Side-chain substitutions in a minibinder against a phosphoesterase

The target is a phosphoesterase from Planctomycetia, possibly a single domain of it: MSQIIRIGVVSDTHGHVPNTEQAVKQLREHEVSHVIHCGDIGTGAVVPLFAEWPTHFVFGNVDREKSHLQSTIEGNGQTSWGEFGELQIGDCRIAFTHGHDSVLLERLSTSGAFDIVCSGHTHVAKLEVQNDIQLLNPGALYRADPHSYAIIELPSQEIKHYQLITES

The starting binder has this sequence: QSPRSRRMIRQEAELFRAYLREFRSVLRKYIALKKSNKGGKDAAALADMRSHLFDLKLDMANDLKMMRRYAQ

The two are predicted to dock like this:
Amino acid sequence: MSQIIRIGVVSDTHGHVPNTEQAVKQLREHEVSHVIHCGDIGTGAVVPLFAEWPTHFVFGNVDREKSHLQSTIEGNGQTSWGEFGELQIGDCRIAFTHGHDSVLLERLSTSGAFDIVCSGHTHVAKLEVQNDIQLLNPGALYRADPHSYAIIELPSQEIKHYQLITES
Amino acid sequence: QSPRSRRMIRQEAELFRAYLREFRSVLRKYIALKKSNKGGKDAAALADMRSHLFDLKLDMANDLKMMRRYAQ
């Protein structure tokens, strides 16, 4: 039995079904067991695309119809967290938020309560270490160049970015 | 305001400028495509550009809101 857990981290889908479908295919190939979506979901059309995994959503600043998105997420047996969420997998504590509330993002990043803090919003893939905390932005699945996502591997806590491969 | 608040305001201002540059770029492409869109063949692309412009306005408004919060 493999003891390695892979968590897919995506953000900023902005309702773009084709790119989200490609990301789902690639996450499946990586054998992820969980997905975190860092917000700016856009429309409910992208939500069912993640149905094969326990998927955790937060809301971004463009997610205006939150009640509808929440109903869609919960109707698919998935989890919506609102402004920020957290998971503990083994000894690893992971926080996630969209990042448009930069006061909240800074508080999560400096609290000392988390090993990894995920955000989106800027559409810029980034991995940074601050006071032994890994600060991850997976990049965006739409309206970026390139589009990207990330994989967190546990228990090592290794994080890698991947460019979204879109075949035409 | 504190040195930390001034740094955070500067960071938000940099984001605002990046969003404004993108807004201007998308707007120019939108105007050009709309002028050449004889017969309406580019309706879906034009609608997507309008959605993108609207979302960029929300991003810029958010940056201004955050700068105000850091100033208090």
């Amino acid at each position: 039995m493999s003891q390695i857990i892979r968590i897919g981290v995506v953000s900023d889908t902005h309702g773009h079904v084709p790119n989200t479908e490609q990301a789902v295919k690639q996450l499946r190939e990586h054998e992820v067991s969980h997905v975190i979506h860092c917000g700016d979901i856009g429309t409910g059309a992208v939500v069912p695309l993640f149905a094969e995994w326990p998927t955790h959503f937060v809301f971004g600043n463009v997610d205006r119809e939150k009640s509808h998105l929440q109903s869609t997420i919960e109707g698919n047996g998935q989890t919506s967290w609102g402004e920020f969420g957290e998971l503990q997998i083994g000894d690893c504590r992971i926080a996630f938020t969209h990042g448009h509330d930069s006061v909240l993002l800074e508080r999560l990043s400096t609290s000392g309560a988390f090993d990894i803090v995920c955000s989106g919003h800027t559409h810029v893939a980034k991995l940074e270490v601050q006071n032994d905390i890994q600060l991850l932005n997976p990049g965006a699945l739409y309206r970026a160049d390139p589009h990207s996502y990330a994989i967190i591997e546990l228990p090592s806590q290794e994080i890698k970015h991947y460019q979204l491969i879109t075949e035409s | 305001q504190s040195p930390r608040s001034r740094r955070m305001i500067r960071q938000e201002a940099e984001l605002f400028r990046a969003y404004l540059r993108e807004f201007r770029s998308v707007l120019r492409k939108y105007i050009a495509l709309k002028k050449s869109n004889k017969g309406g063949k580019d309706a879906a692309a034009l609608a997507d550009m309008r959605s993108h412009l609207f979302d960029l306005k929300l991003d810029m408004a958010n940056d201004l809101k955050m700068m105000r919060r850091y100033a208090q």

Every structure and outcome here is a computed prediction, and none comes from an assay.

1. What does p.Gln11Lys, in the binder's first helix, do to the starting design? Predicted binding is improved. Neither glutamine nor lysine keeps a lasting contact with the target, so the contacts do not explain the gain. This mutant becomes the incumbent, the best design so far, on which further substitutions are made.

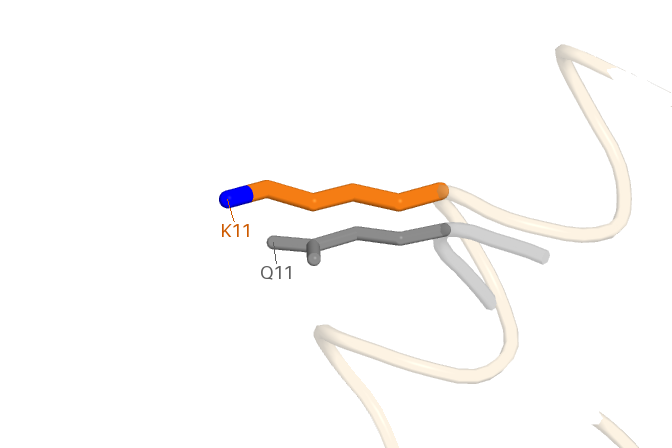
Close-up of p.Gln11Lys, with no target residue near enough to draw; close-ups show the old side chain in gray, the new one in orange and target residues in blue. Here and below, any dashes link polar atoms that lie close in one sampled model; the description keeps to bonds found in a majority of the models.

2. How does a mutant with p.Leu58Tyr and p.Tyr70Phe, both in the second helix, compare? It ranks far lower and cannot be placed reliably on the target. In the incumbent, Leu58 rests against target Val62, while Tyr70 hydrogen-bonds to target Ser102 and lies against Val103. Tyrosine may be too bulky at 58, and phenylalanine lacks the hydroxyl at 70, but either could be responsible. Neither is kept.

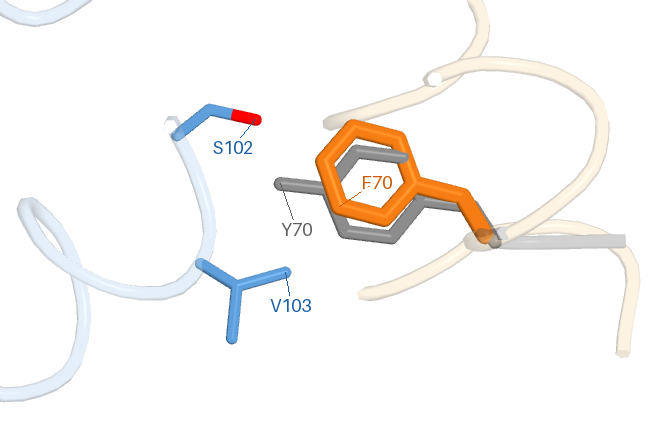
Close-up of p.Tyr70Phe, laid onto the incumbent's pose, with target Ser102 and Val103.

3. What follows from p.Asp59Asn in the second helix? It is predicted to be very harmful, leaving no dependable binding arrangement. Binder Asp59 hydrogen-bonds to target Asn61 and sits near the like charge of target Asp40. An amide of similar size might seem to relieve that repulsion, yet the result suggests that the carboxylate contributes more than it costs. Asp59 stays.

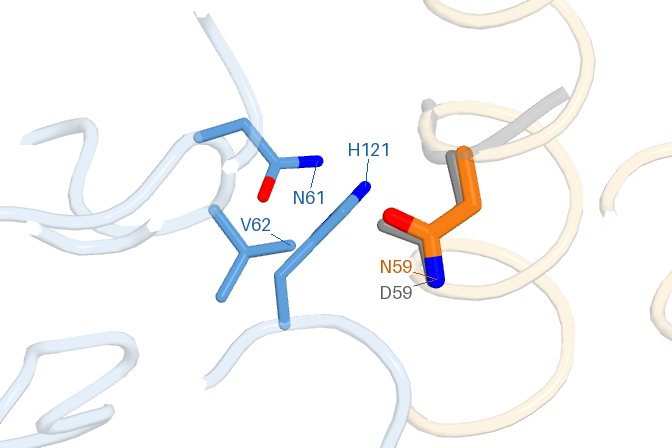
Close-up of p.Asp59Asn, laid onto the incumbent's pose, with target Asn61, Val62 and His121.

4. What happens when p.Asp59Glu is combined with p.Arg69Lys in the same helix? The pair is expected to hurt badly, and the binder's position becomes uncertain. Both charges are preserved, but glutamate reaches farther than the aspartate that bonds to target Asn61. Lysine lacks the flat guanidinium group of Arg69, which forms a salt bridge with target Asp101 and touches Val103. Charge alone appears insufficient at one or both positions, and the incumbent stands.

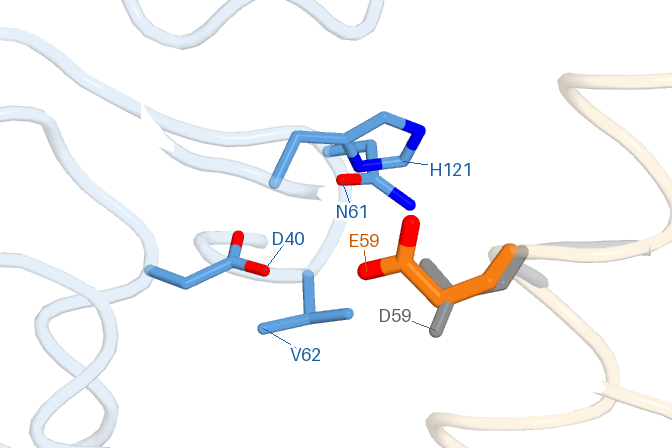
Close-up of p.Asp59Glu, laid onto the incumbent's pose, with target Asp40, Asn61, Val62 and His121.

5. How does the first helix respond to p.Leu15Phe with p.Glu22Trp? Predicted binding is greatly reduced, and no trustworthy complex emerges. Binder Leu15 nestles against target Thr122, and Glu22 only grazes target Arg143. Larger aromatic side chains may crowd these spots, and tryptophan also removes a negative charge near the arginine. Their effects cannot be separated, and both are dropped.

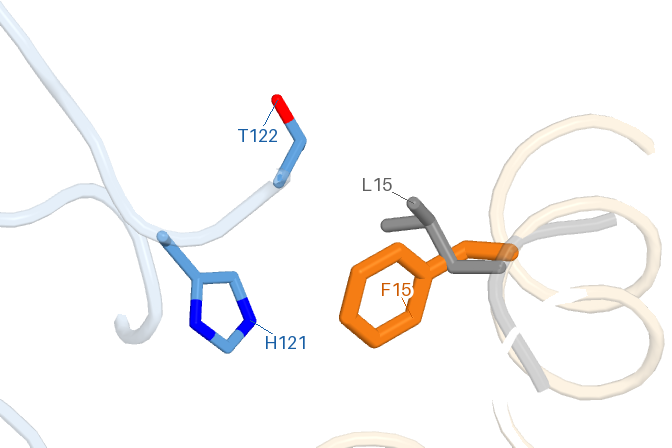
Close-up of p.Leu15Phe, laid onto the incumbent's pose, with target His121 and Thr122.

6. Where does a mutant with p.Asp48Ser and p.Asp55Asn, in the second helix, rank? It ranks much lower, with no clear placement on the target. In the incumbent, both aspartates form salt bridges with target Arg143. Asp48 also lies against and hydrogen-bonds to target Tyr142, while Asp55 leans on target Val62. Neutral side chains cannot pair with the arginine's charge, a plausible cause of the decline. Both aspartates are retained.

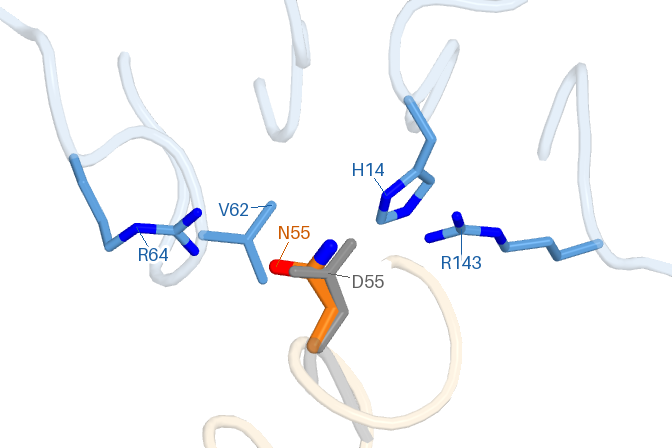
Close-up of p.Asp55Asn, laid onto the incumbent's pose, with target His14, Val62, Arg64 and Arg143.

7. What is the effect of p.Asp59His? It is expected to hurt severely, and the modelled complex is unreliable. Histidine can form hydrogen bonds, but its ring is larger than aspartate and carries no negative charge. Together with the asparagine result, this suggests that polarity alone is not enough beside target Asn61 and Asp40. The incumbent is unchanged.

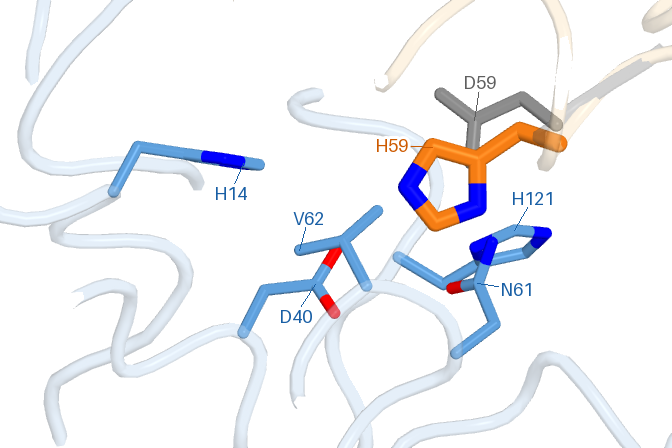
Close-up of p.Asp59His, laid onto the incumbent's pose, with target His14, Asp40, Asn61, Val62 and His121.

8. How does p.Asp48Val fare by itself? This substitution is predicted to be highly harmful, and the binder finds no convincing position. Valine can reproduce neither the hydrogen bond to target Tyr142 nor the salt bridge to Arg143, and its branched side chain suits a helix poorly. Changing Asp48 alone is enough for a large decline, probably because this site favors a carboxylate. Valine is discarded.

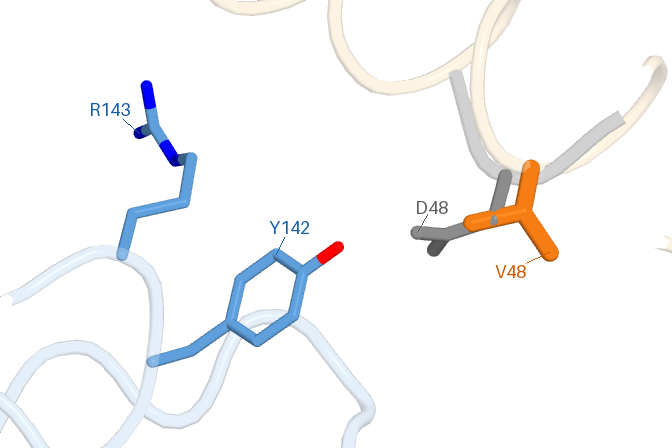
Close-up of p.Asp48Val with target Tyr142 and Arg143.

9. What does p.Ser51Ala do in the second helix? It is predicted to be harmless, ranking about level with the incumbent. Serine and alanine both just brush target Arg143, so the hydroxyl seems to add little. With no clear gain, Ser51 remains.

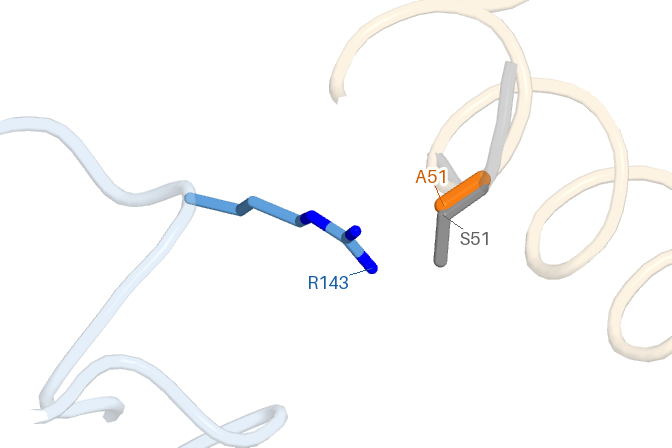
Close-up of p.Ser51Ala with target Arg143.

10. What comes of p.Tyr19His in the first helix? The substitution is expected to help. Binder Tyr19 hydrogen-bonds to the backbone of target His121, whereas the shorter histidine makes only glancing contact with that residue. Losing a hydrogen bond does not explain a gain, although a smaller ring might let the helix settle more comfortably. This mutant becomes the incumbent, carrying Lys11 and His19.

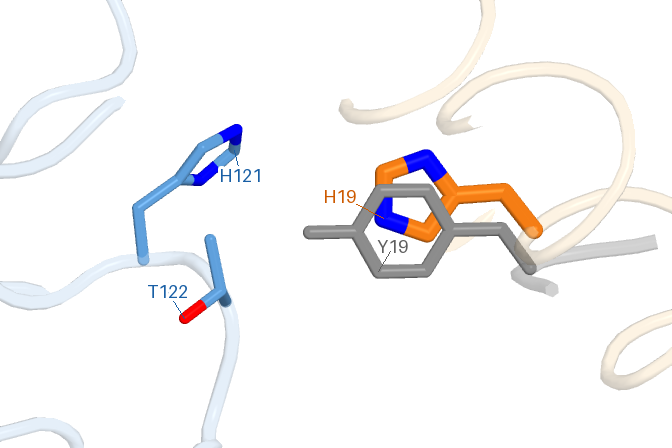
Close-up of p.Tyr19His with target His121 and Thr122.

11. How does p.Asp63Glu, in the second helix, affect the ranking? Predicted binding is essentially unchanged. Either acidic side chain merely skims target His121, so the added length apparently neither reaches a useful partner nor causes crowding. The incumbent keeps Asp63.

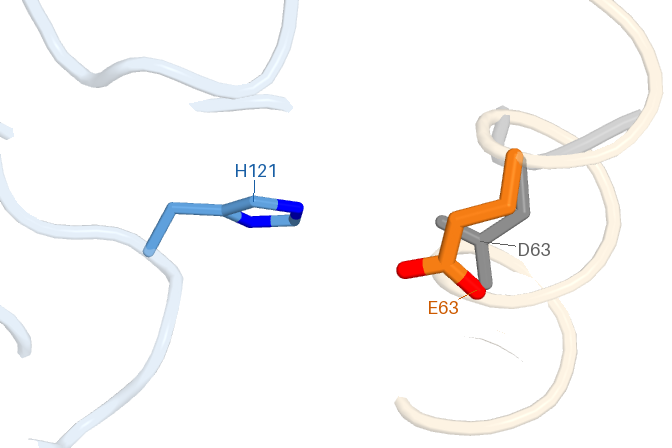
Close-up of p.Asp63Glu with target His121.

12. What results from pairing p.Asp59Gln with p.Arg69Asn? The mutant ranks far lower. Gln59 loses the hydrogen bond to target Asn61 and is left in faint contact with it and with His14, Asp40, Val62, His121 and His123. Asn69, short and neutral, gives up the hold on target Asp101 and Val103. Salt bridges appear from binder Asp48 to target Arg143 and from binder Asp55 to target Arg64, and binder Tyr70 bonds to the target's Ser102 backbone, but these evidently do not compensate. Neither substitution is adopted.

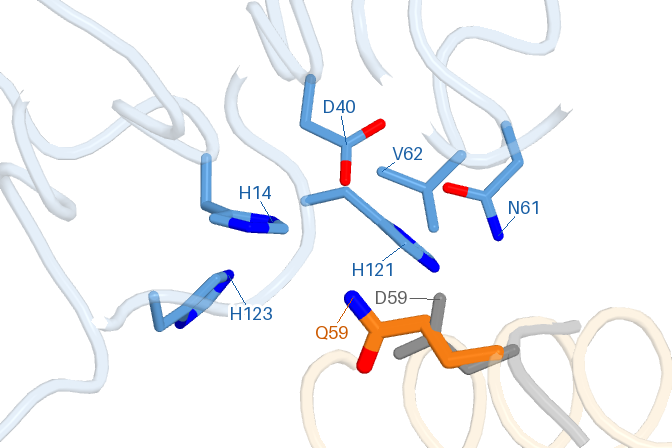
Close-up of p.Asp59Gln with target His14, Asp40, Asn61, Val62, His121 and His123.

13. What if p.Asp59Gln is accompanied by p.Arg4Ser in the first helix? Predicted binding is sharply reduced. Ser4 cannot replace the salt bridge from Arg4 to target Glu106, and Gln59 again trades the bond to target Asn61 for marginal contacts. Binder Asp48 picks up a salt bridge with target Arg143 here too. Since every mutant lacking Asp59 ranks far lower, its loss is a likely cause, though Arg4 may also matter. The incumbent holds.

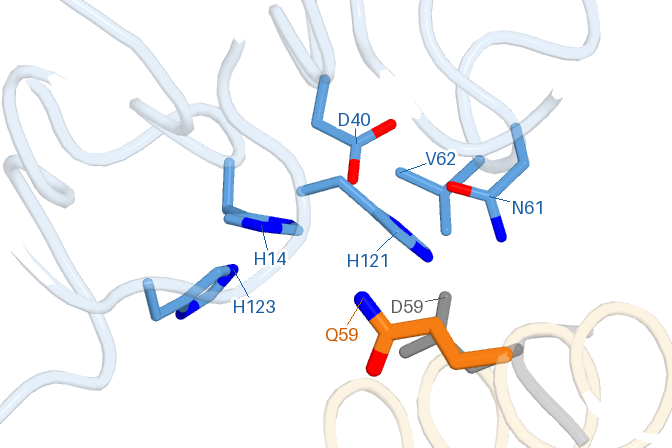
Close-up of p.Asp59Gln with target His14, Asp40, Asn61, His121 and His123.

14. How do p.Phe54Thr and p.Met66Gln, in the second helix, perform together? They are predicted to be helpful. Thr54 gives up the contact that phenylalanine makes with target Arg64. Met66 lies against target Asp101, Ser102 and Val103, whereas Gln66 stays against Asp101 and hydrogen-bonds to the backbone of His100 and Ser102. Binder Tyr70 exchanges its bonds to target Ser102 and the Val103 backbone for bonds to the Ser102 backbone and Glu106, and binder Arg4 now also rests on Glu106. An amide plausibly suits the exposed backbone better than methionine does, but the gain belongs to the pair. Both enter the new incumbent.

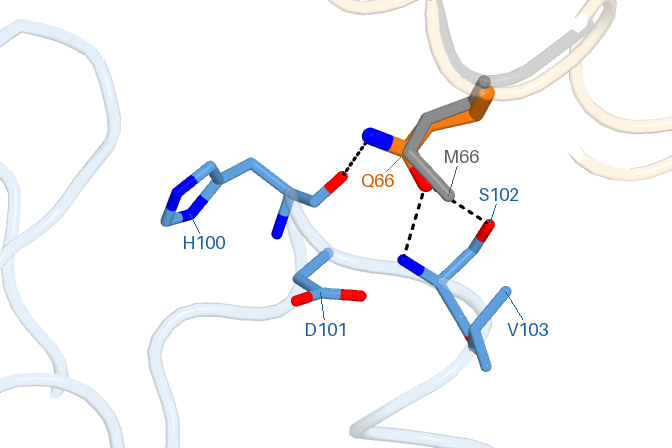
Close-up of p.Met66Gln with target His100, Asp101, Ser102 and Val103.

15. What is the outcome of p.Asp48Gln with p.Asp55Pro? The combination is expected to hurt greatly, and no credible binding geometry is found. Glutamine is longer than the Asp48 that bonds to target Tyr142, and it is uncharged. Proline cannot keep the salt bridge from Asp55 to target Arg143, and it may kink the second helix. Either could account for the result, and neither is carried forward.

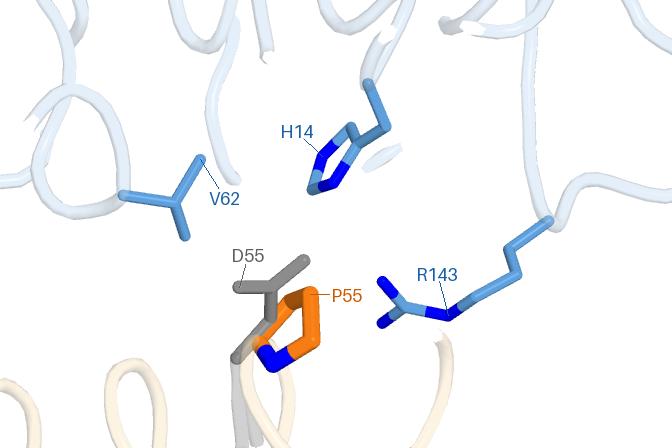
Close-up of p.Asp55Pro, laid onto the incumbent's pose, with target His14, Val62 and Arg143.

16. How does p.Gln66Leu compare with the incumbent? It ranks lower. Leucine's side chain cannot hydrogen-bond to the backbone of target His100 and Ser102, and it touches them only lightly. Binder Arg69 loses its salt bridge with target Asp101, binder Arg4 no longer rests on target Glu106, and binder Tyr70 switches from the backbone of target Ser102 to its side chain. This single substitution supports the inference that position 66 benefits from hydrogen bonding. Gln66 stays.

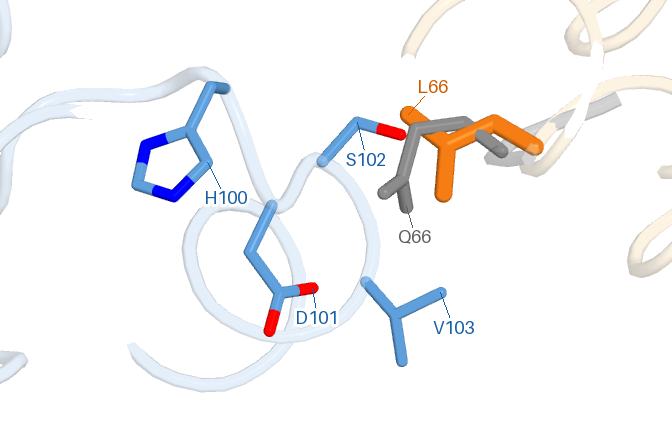
Close-up of p.Gln66Leu with target His100, Asp101, Ser102 and Val103.

The best design overall is mutant 14, which carries p.Gln11Lys, p.Tyr19His, p.Phe54Thr and p.Met66Gln. It ranks far higher than the start, and its interface is predicted with confidence.

Its sequence is: QSPRSRRMIRKEAELFRAHLREFRSVLRKYIALKKSNKGGKDAAALADMRSHLTDLKLDMANDLKQMRRYAQ

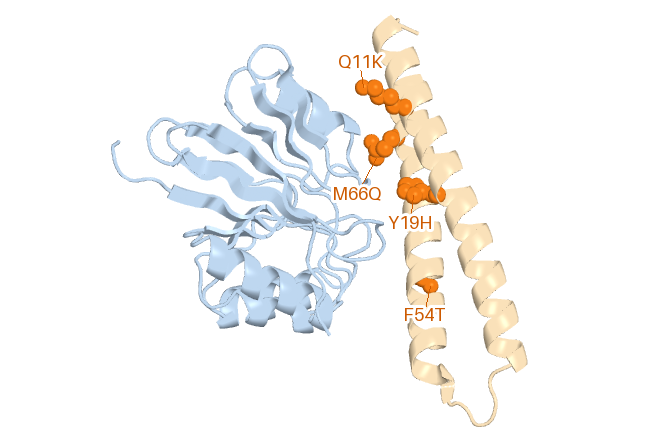
The final complex, with the target in pale blue, the binder in pale orange and the side chains that differ from the start as orange spheres.

The predictions favor a binder whose second helix presents well-placed charged and polar groups to the target's loops. The clearest preferences are for aspartate at 59, beside target Asn61, and at 48, beside target Tyr142 and Arg143. Glutamine is favored over leucine at 66, where it joins binder Asn62 in bonding to the target backbone around His100.

Other contacts look worth preserving, though their residues change only in pairs. Binder Asp55 pairs with target Arg143, Leu58 rests on Val62 and Arg64, Arg69 pairs with Asp101, Tyr70 bonds to Ser102 and Glu106, and Arg4 pairs with Glu106. Binder Glu12, bonded to target Ser102, and His52, against target Arg143, are untested. Lysine at 11 and histidine at 19 are favored for reasons the contacts leave open, while positions 51 and 63 tolerate the conservative substitutions tried.

The predictions weigh against replacing Asp48 or Asp59, even though Asp59 sits near a like charge, and against leucine at 66. Less certainly, they discourage extra aromatic bulk at 15, 22 or 58 and proline within the second helix.